# A minibinder for a Bifidobacteriaceae ribosomal-protein-alanine acetyltransferase

The starting design was an 83-residue minibinder that laid its second and third helices and its C-terminal tail against ribosomal-protein-alanine acetyltransferase from Bifidobacteriaceae. All structures here were computed models, and all binding outcomes were predictions rather than measurements.

Target sequence: MIVDANTLDRATVCSQIAKMELQLFGKGAWSNTLIDEELSAPHRSYYVNVDDQGTIDAYAGLWYDGYDAQIMTIGVSPERQRQGIATQLINQLIAKANELHAERMLLEVRVDNEPALTLYRHFGFETMGIRKRYYQPENKDAYTMSLTLRDSRPAGFAIPLNTQC

Starting binder: GLTEEQYEEILRLFAELYELLQRLAAALDDDDDDEADRYSRKAMRALDRVVDILQQSENGEELRARYRQYVRQFRENFRHPRQ

Predicted structure:
Amino acid sequence: MIVDANTLDRATVCSQIAKMELQLFGKGAWSNTLIDEELSAPHRSYYVNVDDQGTIDAYAGLWYDGYDAQIMTIGVSPERQRQGIATQLINQLIAKANELHAERMLLEVRVDNEPALTLYRHFGFETMGIRKRYYQPENKDAYTMSLTLRDSRPAGFAIPLNTQC
Amino acid sequence: GLTEEQYEEILRLFAELYELLQRLAAALDDDDDDEADRYSRKAMRALDRVVDILQQSENGEELRARYRQYVRQFRENFRHPRQ
Repeated sequence: MIVDANTLDRATVCSQIAKMELQLFGKGAWSNTLIDEELSAPHRSYYVNVDDQGTIDAYAGLWYDGYDAQIMTIGVSPERQRQGIATQLINQLIAKANELHAERMLLEVRVDNEPALTLYRHFGFETMGIRKRYYQPENKDAYTMSLTLRDSRPAGFAIPLNTQC
Repeated sequence: GLTEEQYEEILRLFAELYELLQRLAAALDDDDDDEADRYSRKAMRALDRVVDILQQSENGEELRARYRQYVRQFRENFRHPRQ
């Protein structure tokens, strides 16, 4: 079940995300302190998946800058991967970005992360460019990708999401 | 739009953002990851305050269009931790 991370006990959320971060990202893992900062900061929306045992086994979050929604992280515990949980989290982030009236969703992803690239392309994300040596200490390049959510028209010409033909 | 106080605060935040992003670029050139992370986090918090002001202002859609380029330019220089 996907829930807003800030509805749960903060220490538990931070501890369980930090454990998954180490499993998934090694030296690039977010610390407990950084996770707590992100959950406390304004204009973030973080979600977790809670399994039937009450364990947090996946997380994702976005940062809304007033125009675009930046996906900050997505992680699924190794034991739960390839079961559609990342898809559910991305759908939740898209729903939130639409609620916020974001113009685009944005992300960075390692150029060699083929499973993630396949997943993002399935949602309609397209590559915008490359950031060289973006990920440290591994010194890996990132694609920047975007998903257009609504037309960036001049003031007064926005297309409402409820307009259907 | 903006009150005089809000406008002055945005100017202070933009000056802070400009300086922080220059320090971030220098830290990245020096391969100093700890300092790059520190400056990036500070820059994000400064931009969070700009977003607060723009969301609270009157006639926000025209005002938001005015600042879109600046916000996006600052944001494009951030380094997010990964993914």

On binder helix 2, Met44 and Leu47 rested on target Trp63, while binder Asp48 formed a salt bridge with target Arg44. Helix 3 ran along the target loop containing Asp65 and Tyr67, and the tail reached target Trp30, Met72 and Tyr134. Each round mutated the parent, meaning the best design so far.

## Round 1: H80R and Q83H

The H80R/Q83H form was predicted to grip the target more tightly than the starting design, and became the parent. Binder Arg80 gave up histidine's contact with target Trp63 but reached target Glu108, a salt bridge suited to its long, positive side chain. Binder His83 traded a backbone hydrogen bond to target Tyr135 for hydrogen bonds to target Glu21 and Thr73 and packing against Phe25 and Trp30. Either mutation could have supplied the gain.

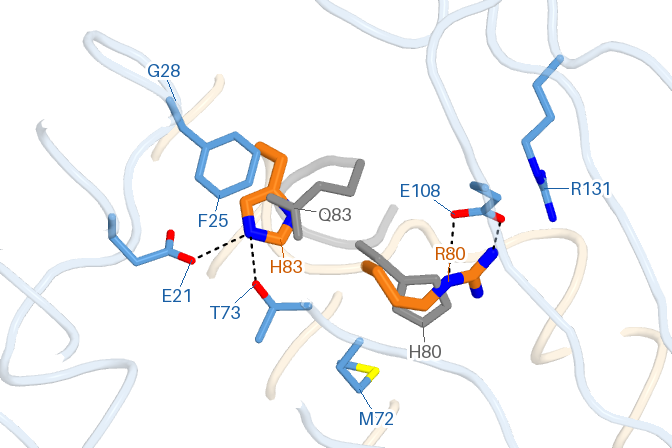
H80R and Q83H near target Glu21, Phe25 and Glu108, with old side chains gray, new ones orange and target residues blue. The close-ups each come from a single predicted structure, whose polar contacts are dashed; the text counts only contacts that most of the models share.

## Round 2: V51L, R75H and F78G

The binder with V51L, R75H and F78G was a stronger predicted hit than the parent, and replaced it. Binder Leu51 kept valine's contacts with target His43, Asp65 and Gly66 and extended to Phe157. Binder His75 stayed against target Trp63 and held target Asp65 by a hydrogen bond instead of a salt bridge. Binder position 78 made little contact before or after. The binder also shifted, bringing its Leu54 and Arg64 onto target Phe157, so no single mutation could be credited.

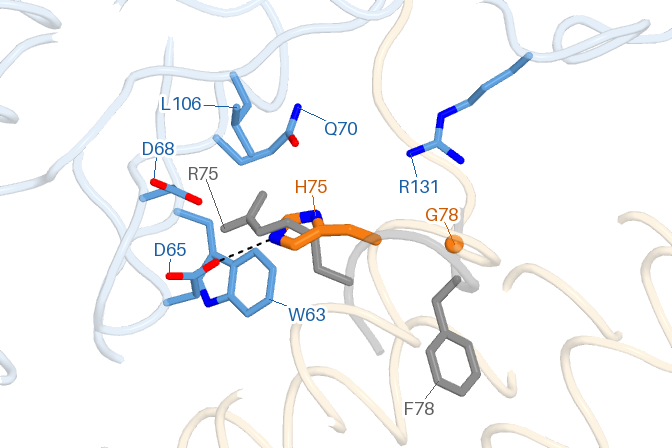
R75H and F78G near target Trp63, Asp65 and Arg131.

## Round 3: D48M and Y67N

D48M with Y67N left a far weaker predicted binder, and the parent stayed. The variant could not be placed reliably. In the parent, binder Asp48 paired with target Arg44 and hydrogen-bonded to target Trp63, a role methionine could not fill. Binder Tyr67 had lain against target Asp65, Tyr67 and Phe157, probably too much surface for asparagine to cover.

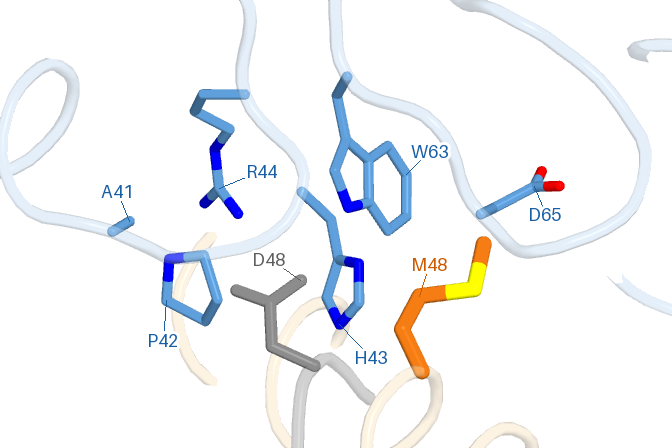
D48M, overlaid on the parent's pose, near target His43, Arg44 and Trp63.

## Round 4: L51P and R82A

With L51P and R82A swapped in, the binder ended up far weaker in prediction and was dropped. Binder Pro51 touched target Phe157 and Ile159 but lost leucine's contacts with target His43, Asp65 and Gly66. Proline lacks a backbone NH and may have distorted helix 2. Binder Ala82 met target Met72 in place of arginine's partners, target Gly28, Trp30 and Tyr135.

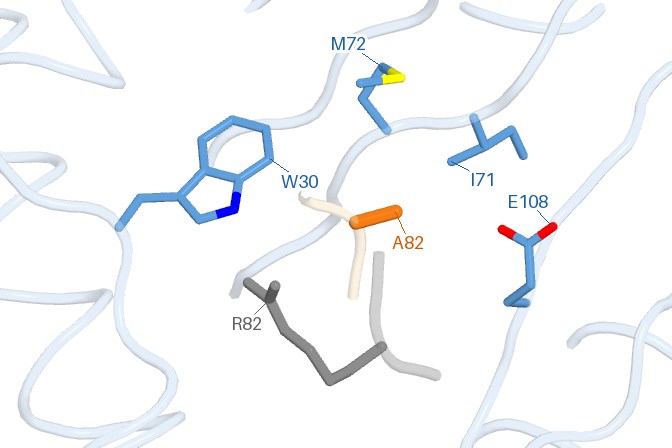
R82A near target Trp30 and Met72.

## Round 5: R64K, R82G and H83Q

The R64K/R82G/H83Q variant was expected to bind about as well as the parent, which was retained. Binder Lys64 stayed on target Phe157 and added a backbone hydrogen bond to target Tyr67. Binder Gly82 and Gln83 only grazed the surface their predecessors had engaged. New contacts from binder Arg79 to target Tyr134 and binder Pro81 to target Trp30 may have compensated.

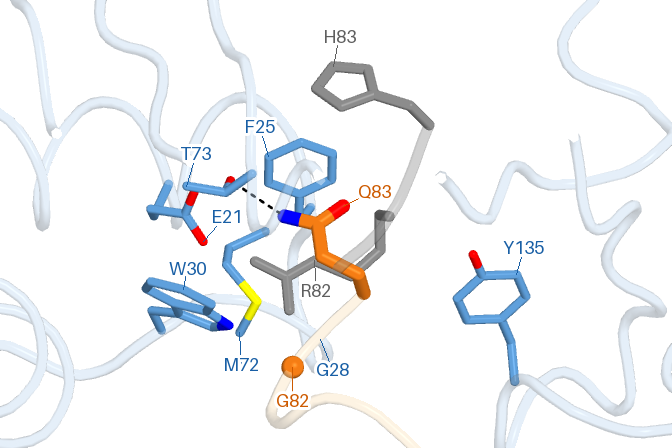
H83Q and R82G near target Phe25, Trp30 and Tyr135.

## Round 6: L47A and R82L

The modeled complex suggested that L47A with R82L left binding essentially unchanged, and neither was carried forward. Binder Ala47 still reached target Trp63. Binder Leu82 lost arginine's hydrogen bond to the target Gly28 backbone, but binder His83 picked one up. Together with round 5, this implied that binder Arg82 was dispensable and that proline was the likelier problem in round 4.

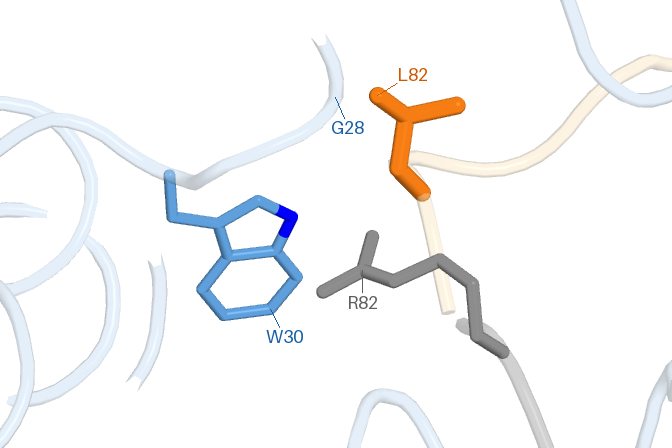
R82L near target Gly28 and Trp30.

## Round 7: L51D and D52Y

The L51D/D52Y form was predicted to grip far less tightly and was discarded. No dependable binding geometry emerged. Binder Asp51 would have put a negative charge where leucine had packed against target Asp65, plausibly causing repulsion. Binder Tyr52 also replaced a small hydrogen-bonding partner of target His43 with a bulky ring.

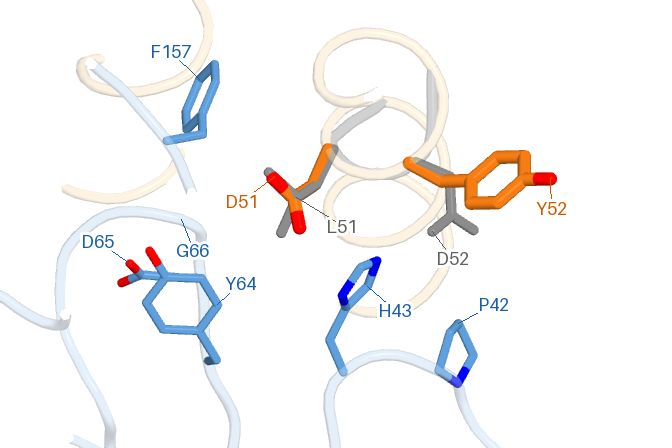
L51D and D52Y, overlaid on the parent's pose, near target His43 and Asp65.

## Round 8: D48H and R64A

The binder with D48H and R64A was a far weaker predicted hit, so the parent stood. Its position on the target was uncertain. Histidine was polar but lacked the negative charge that binder Asp48 offered target Arg44, a loss shared with round 3. Alanine also removed most of binder Arg64's side chain, which had touched target Phe157.

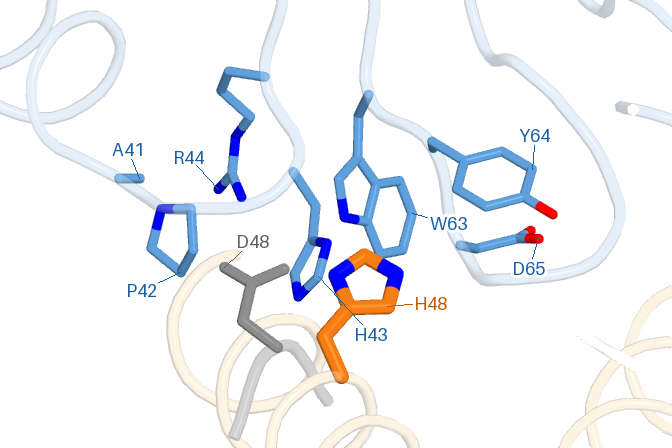
D48H, overlaid on the parent's pose, near target Arg44 and Trp63.

## Round 9: Y67M and R68K

Y67M with R68K left a much weaker predicted binder, with no trustworthy placement, and neither was kept. Methionine could not reproduce binder Tyr67's hydrogen bond to the target Asp65 backbone. Lysine preserved the charge that binder Arg68 had presented to target Glu103, though with less reach. The tyrosine seemed the greater loss, but the pair did not separate them.

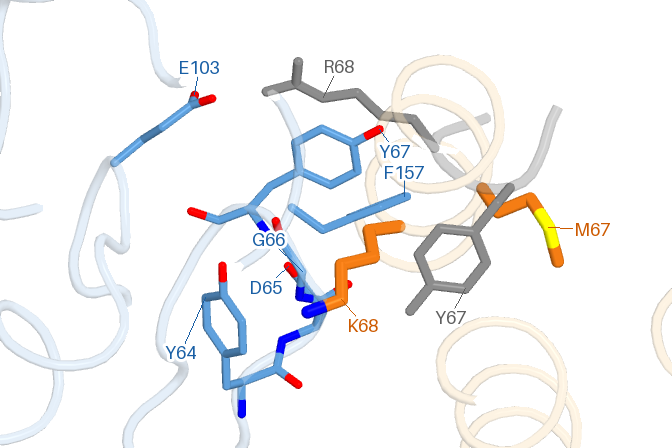
Y67M and R68K, overlaid on the parent's pose, near target Asp65, Tyr67 and Glu103.

## Round 10: D33K, L51R and R64K

Swapping in D33K, L51R and R64K gave a weaker predicted binder, and the parent remained. Binder Lys33 largely lost aspartate's packing against target Gln136. Binder Arg51 hydrogen-bonded to target His43 and the target Tyr64 backbone, but binder positions 51, 54, 64 and 67 all came off target Phe157. The new polar contacts apparently did not repay the lost packing.

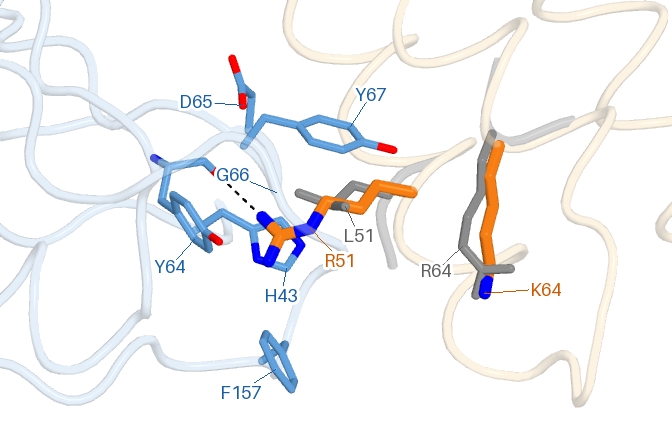
L51R and R64K near target His43, Tyr64 and Phe157.

## Round 11: D33Y and M44R

The D33Y/M44R variant was expected to bind better, and became the parent. Binder Tyr33 kept the contact with target Gln136 and added a hydrogen bond to target Arg133. Binder Arg44 lay against target Trp63 and Met72, as methionine had, and hydrogen-bonded to target Gln70, despite the like charge of the target's own Arg44 nearby.

The binder shifted, losing contacts with target Phe157 while its residues 77 to 79 gained hydrogen bonds to target Arg131 and Tyr134. Either mutation, or the rearrangement, may have mattered.

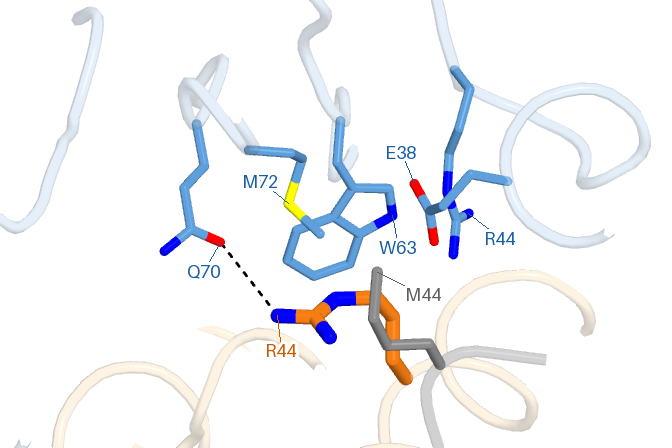
M44R near target Arg44, Trp63, Gln70 and Met72.

## Round 12: Q55M and F74G

Modeling suggested that Q55M with F74G greatly loosened binding, and both were dropped. The variant found no convincing position. Binder Gln55 had only brushed target His43, whereas binder Phe74 had rested on target Trp63. Glycine was the likelier cause, since it removed that ring and tends to destabilize helices.

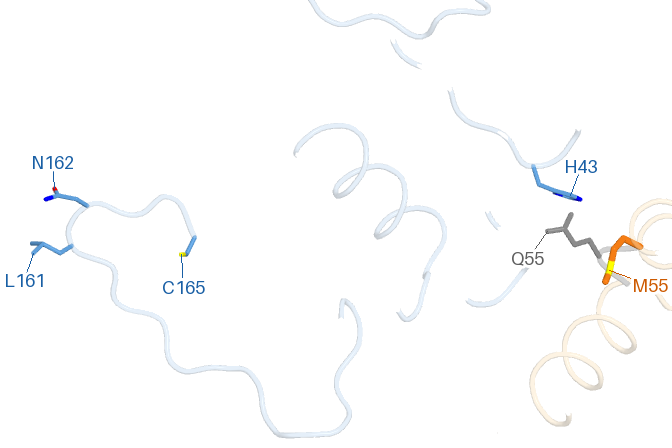
Q55M near target His43, Leu161 and Asn162.

## Round 13: Y67K, H75E and E76F

The Y67K/H75E/E76F form was predicted to hold the target far less tightly and was set aside. Without a reliable complex, the parent offered the only clues. Lysine removed binder Tyr67's ring and hydroxyl from the target Asp65 loop, while binder Glu75 would have faced that aspartate with a like charge instead of histidine's hydrogen bond. Binder Glu76 had hardly contacted target Arg131.

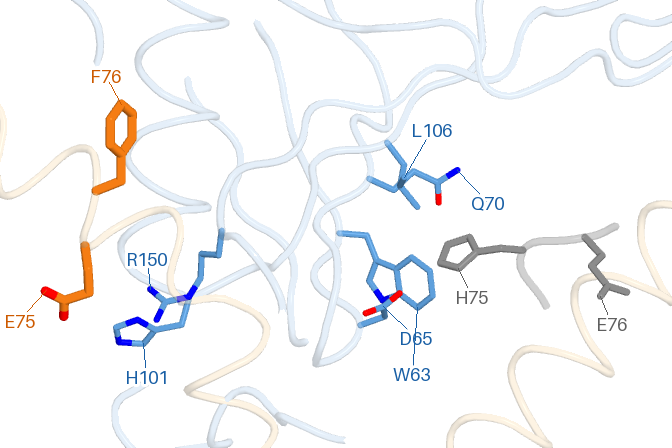
H75E and E76F, overlaid on the parent's pose, near target Trp63, Asp65 and Leu106.

## Round 14: R64F and N77T

The binder with R64F and N77T was a weaker predicted hit and was not adopted. Binder Phe64 retained the backbone hydrogen bond to target Tyr67, but binder Thr77 lost the one to target Arg131. Farther away, hydrogen bonds from binder Arg44 to target Gln70 and binder Asp52 to target His43 disappeared while others formed. The contacts gave no clear explanation.

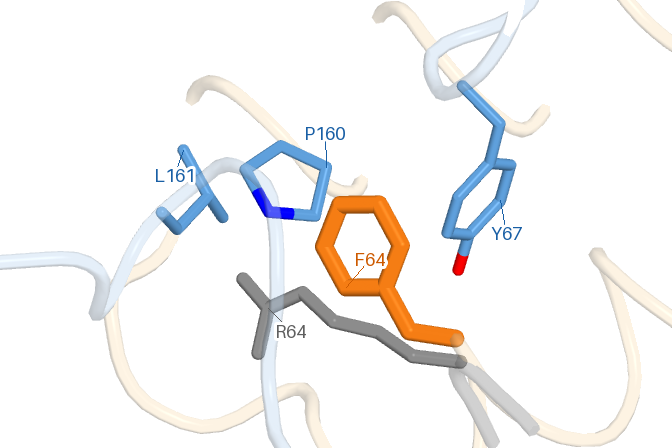
R64F near target Tyr67, Pro160 and Leu161.

## Round 15: D52T and R80F

D52T with R80F left an about equally good predicted binder, so the parent was unchanged. Binder Thr52 preserved the hydrogen bond to target His43. Binder Phe80 lost the salt bridge to target Glu108 but packed against it and target Trp63, Gln70 and Met72. Aromatic packing may therefore have substituted for charge pairing.

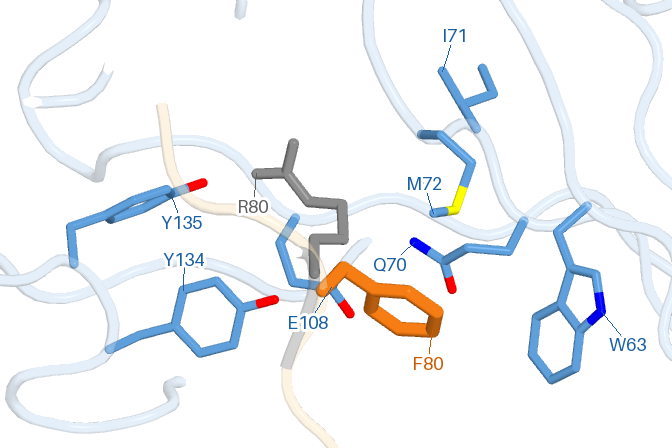
R80F near target Trp63, Met72 and Glu108.

## Round 16: Y33W, R44Y and D48L

With Y33W, R44Y and D48L swapped in, the binder ended up far weaker in prediction, and the parent was kept. Its placement was unresolved. Leucine removed binder Asp48's pairing with target Arg44, consistent with rounds 3 and 8. The other mutations may also have cost the hydrogen bonds to target Arg133 and Gln70.

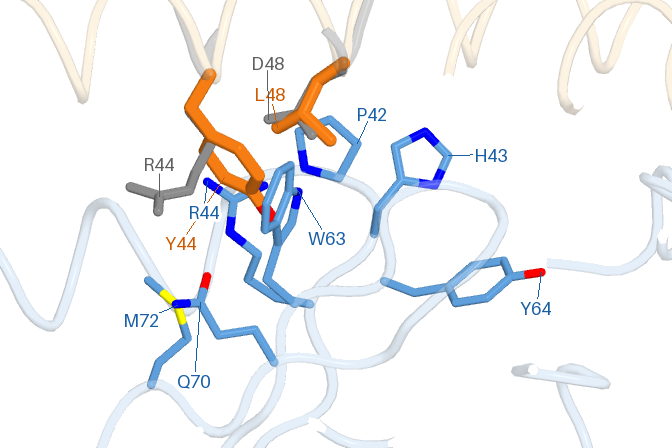
R44Y and D48L, overlaid on the parent's pose, near target Arg44, Trp63 and Gln70.

## The resulting design

The round 11 design was the best overall, with a confidently modeled interface and far better predicted binding than the start. It carried D33Y, M44R, V51L, R75H, F78G, H80R and Q83H.

Final binder: GLTEEQYEEILRLFAELYELLQRLAAALDDDDYDEADRYSRKARRALDRVLDILQQSENGEELRARYRQYVRQFHENGRRPRH

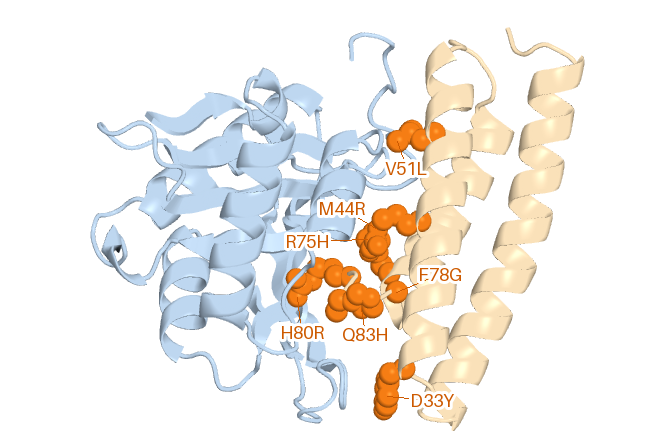
The final complex, with the target pale blue, the binder pale orange and side chains differing from the start as orange spheres.

## What this target wanted

Mutations always came in groups, so preferences at single positions remained inferences. The predictions most consistently favored aspartate at binder position 48, facing target Arg44 and Trp63. Around target Trp63 and the Asp65 loop, they favored a binder with an aliphatic Leu51, aromatic Tyr67 and Phe74, and a hydrogen-bonding His75. Binder Tyr33 and Arg44, which combined packing with hydrogen bonds, were favored as a pair. Binder position 80 accepted arginine or phenylalanine, and positions 47, 52 and 82 tolerated some change.

The predictions argued against replacing binder Asp48, stripping the rings from binder positions 67 and 74, placing acidic side chains beside target Asp65, or putting proline or glycine within the contacting helices.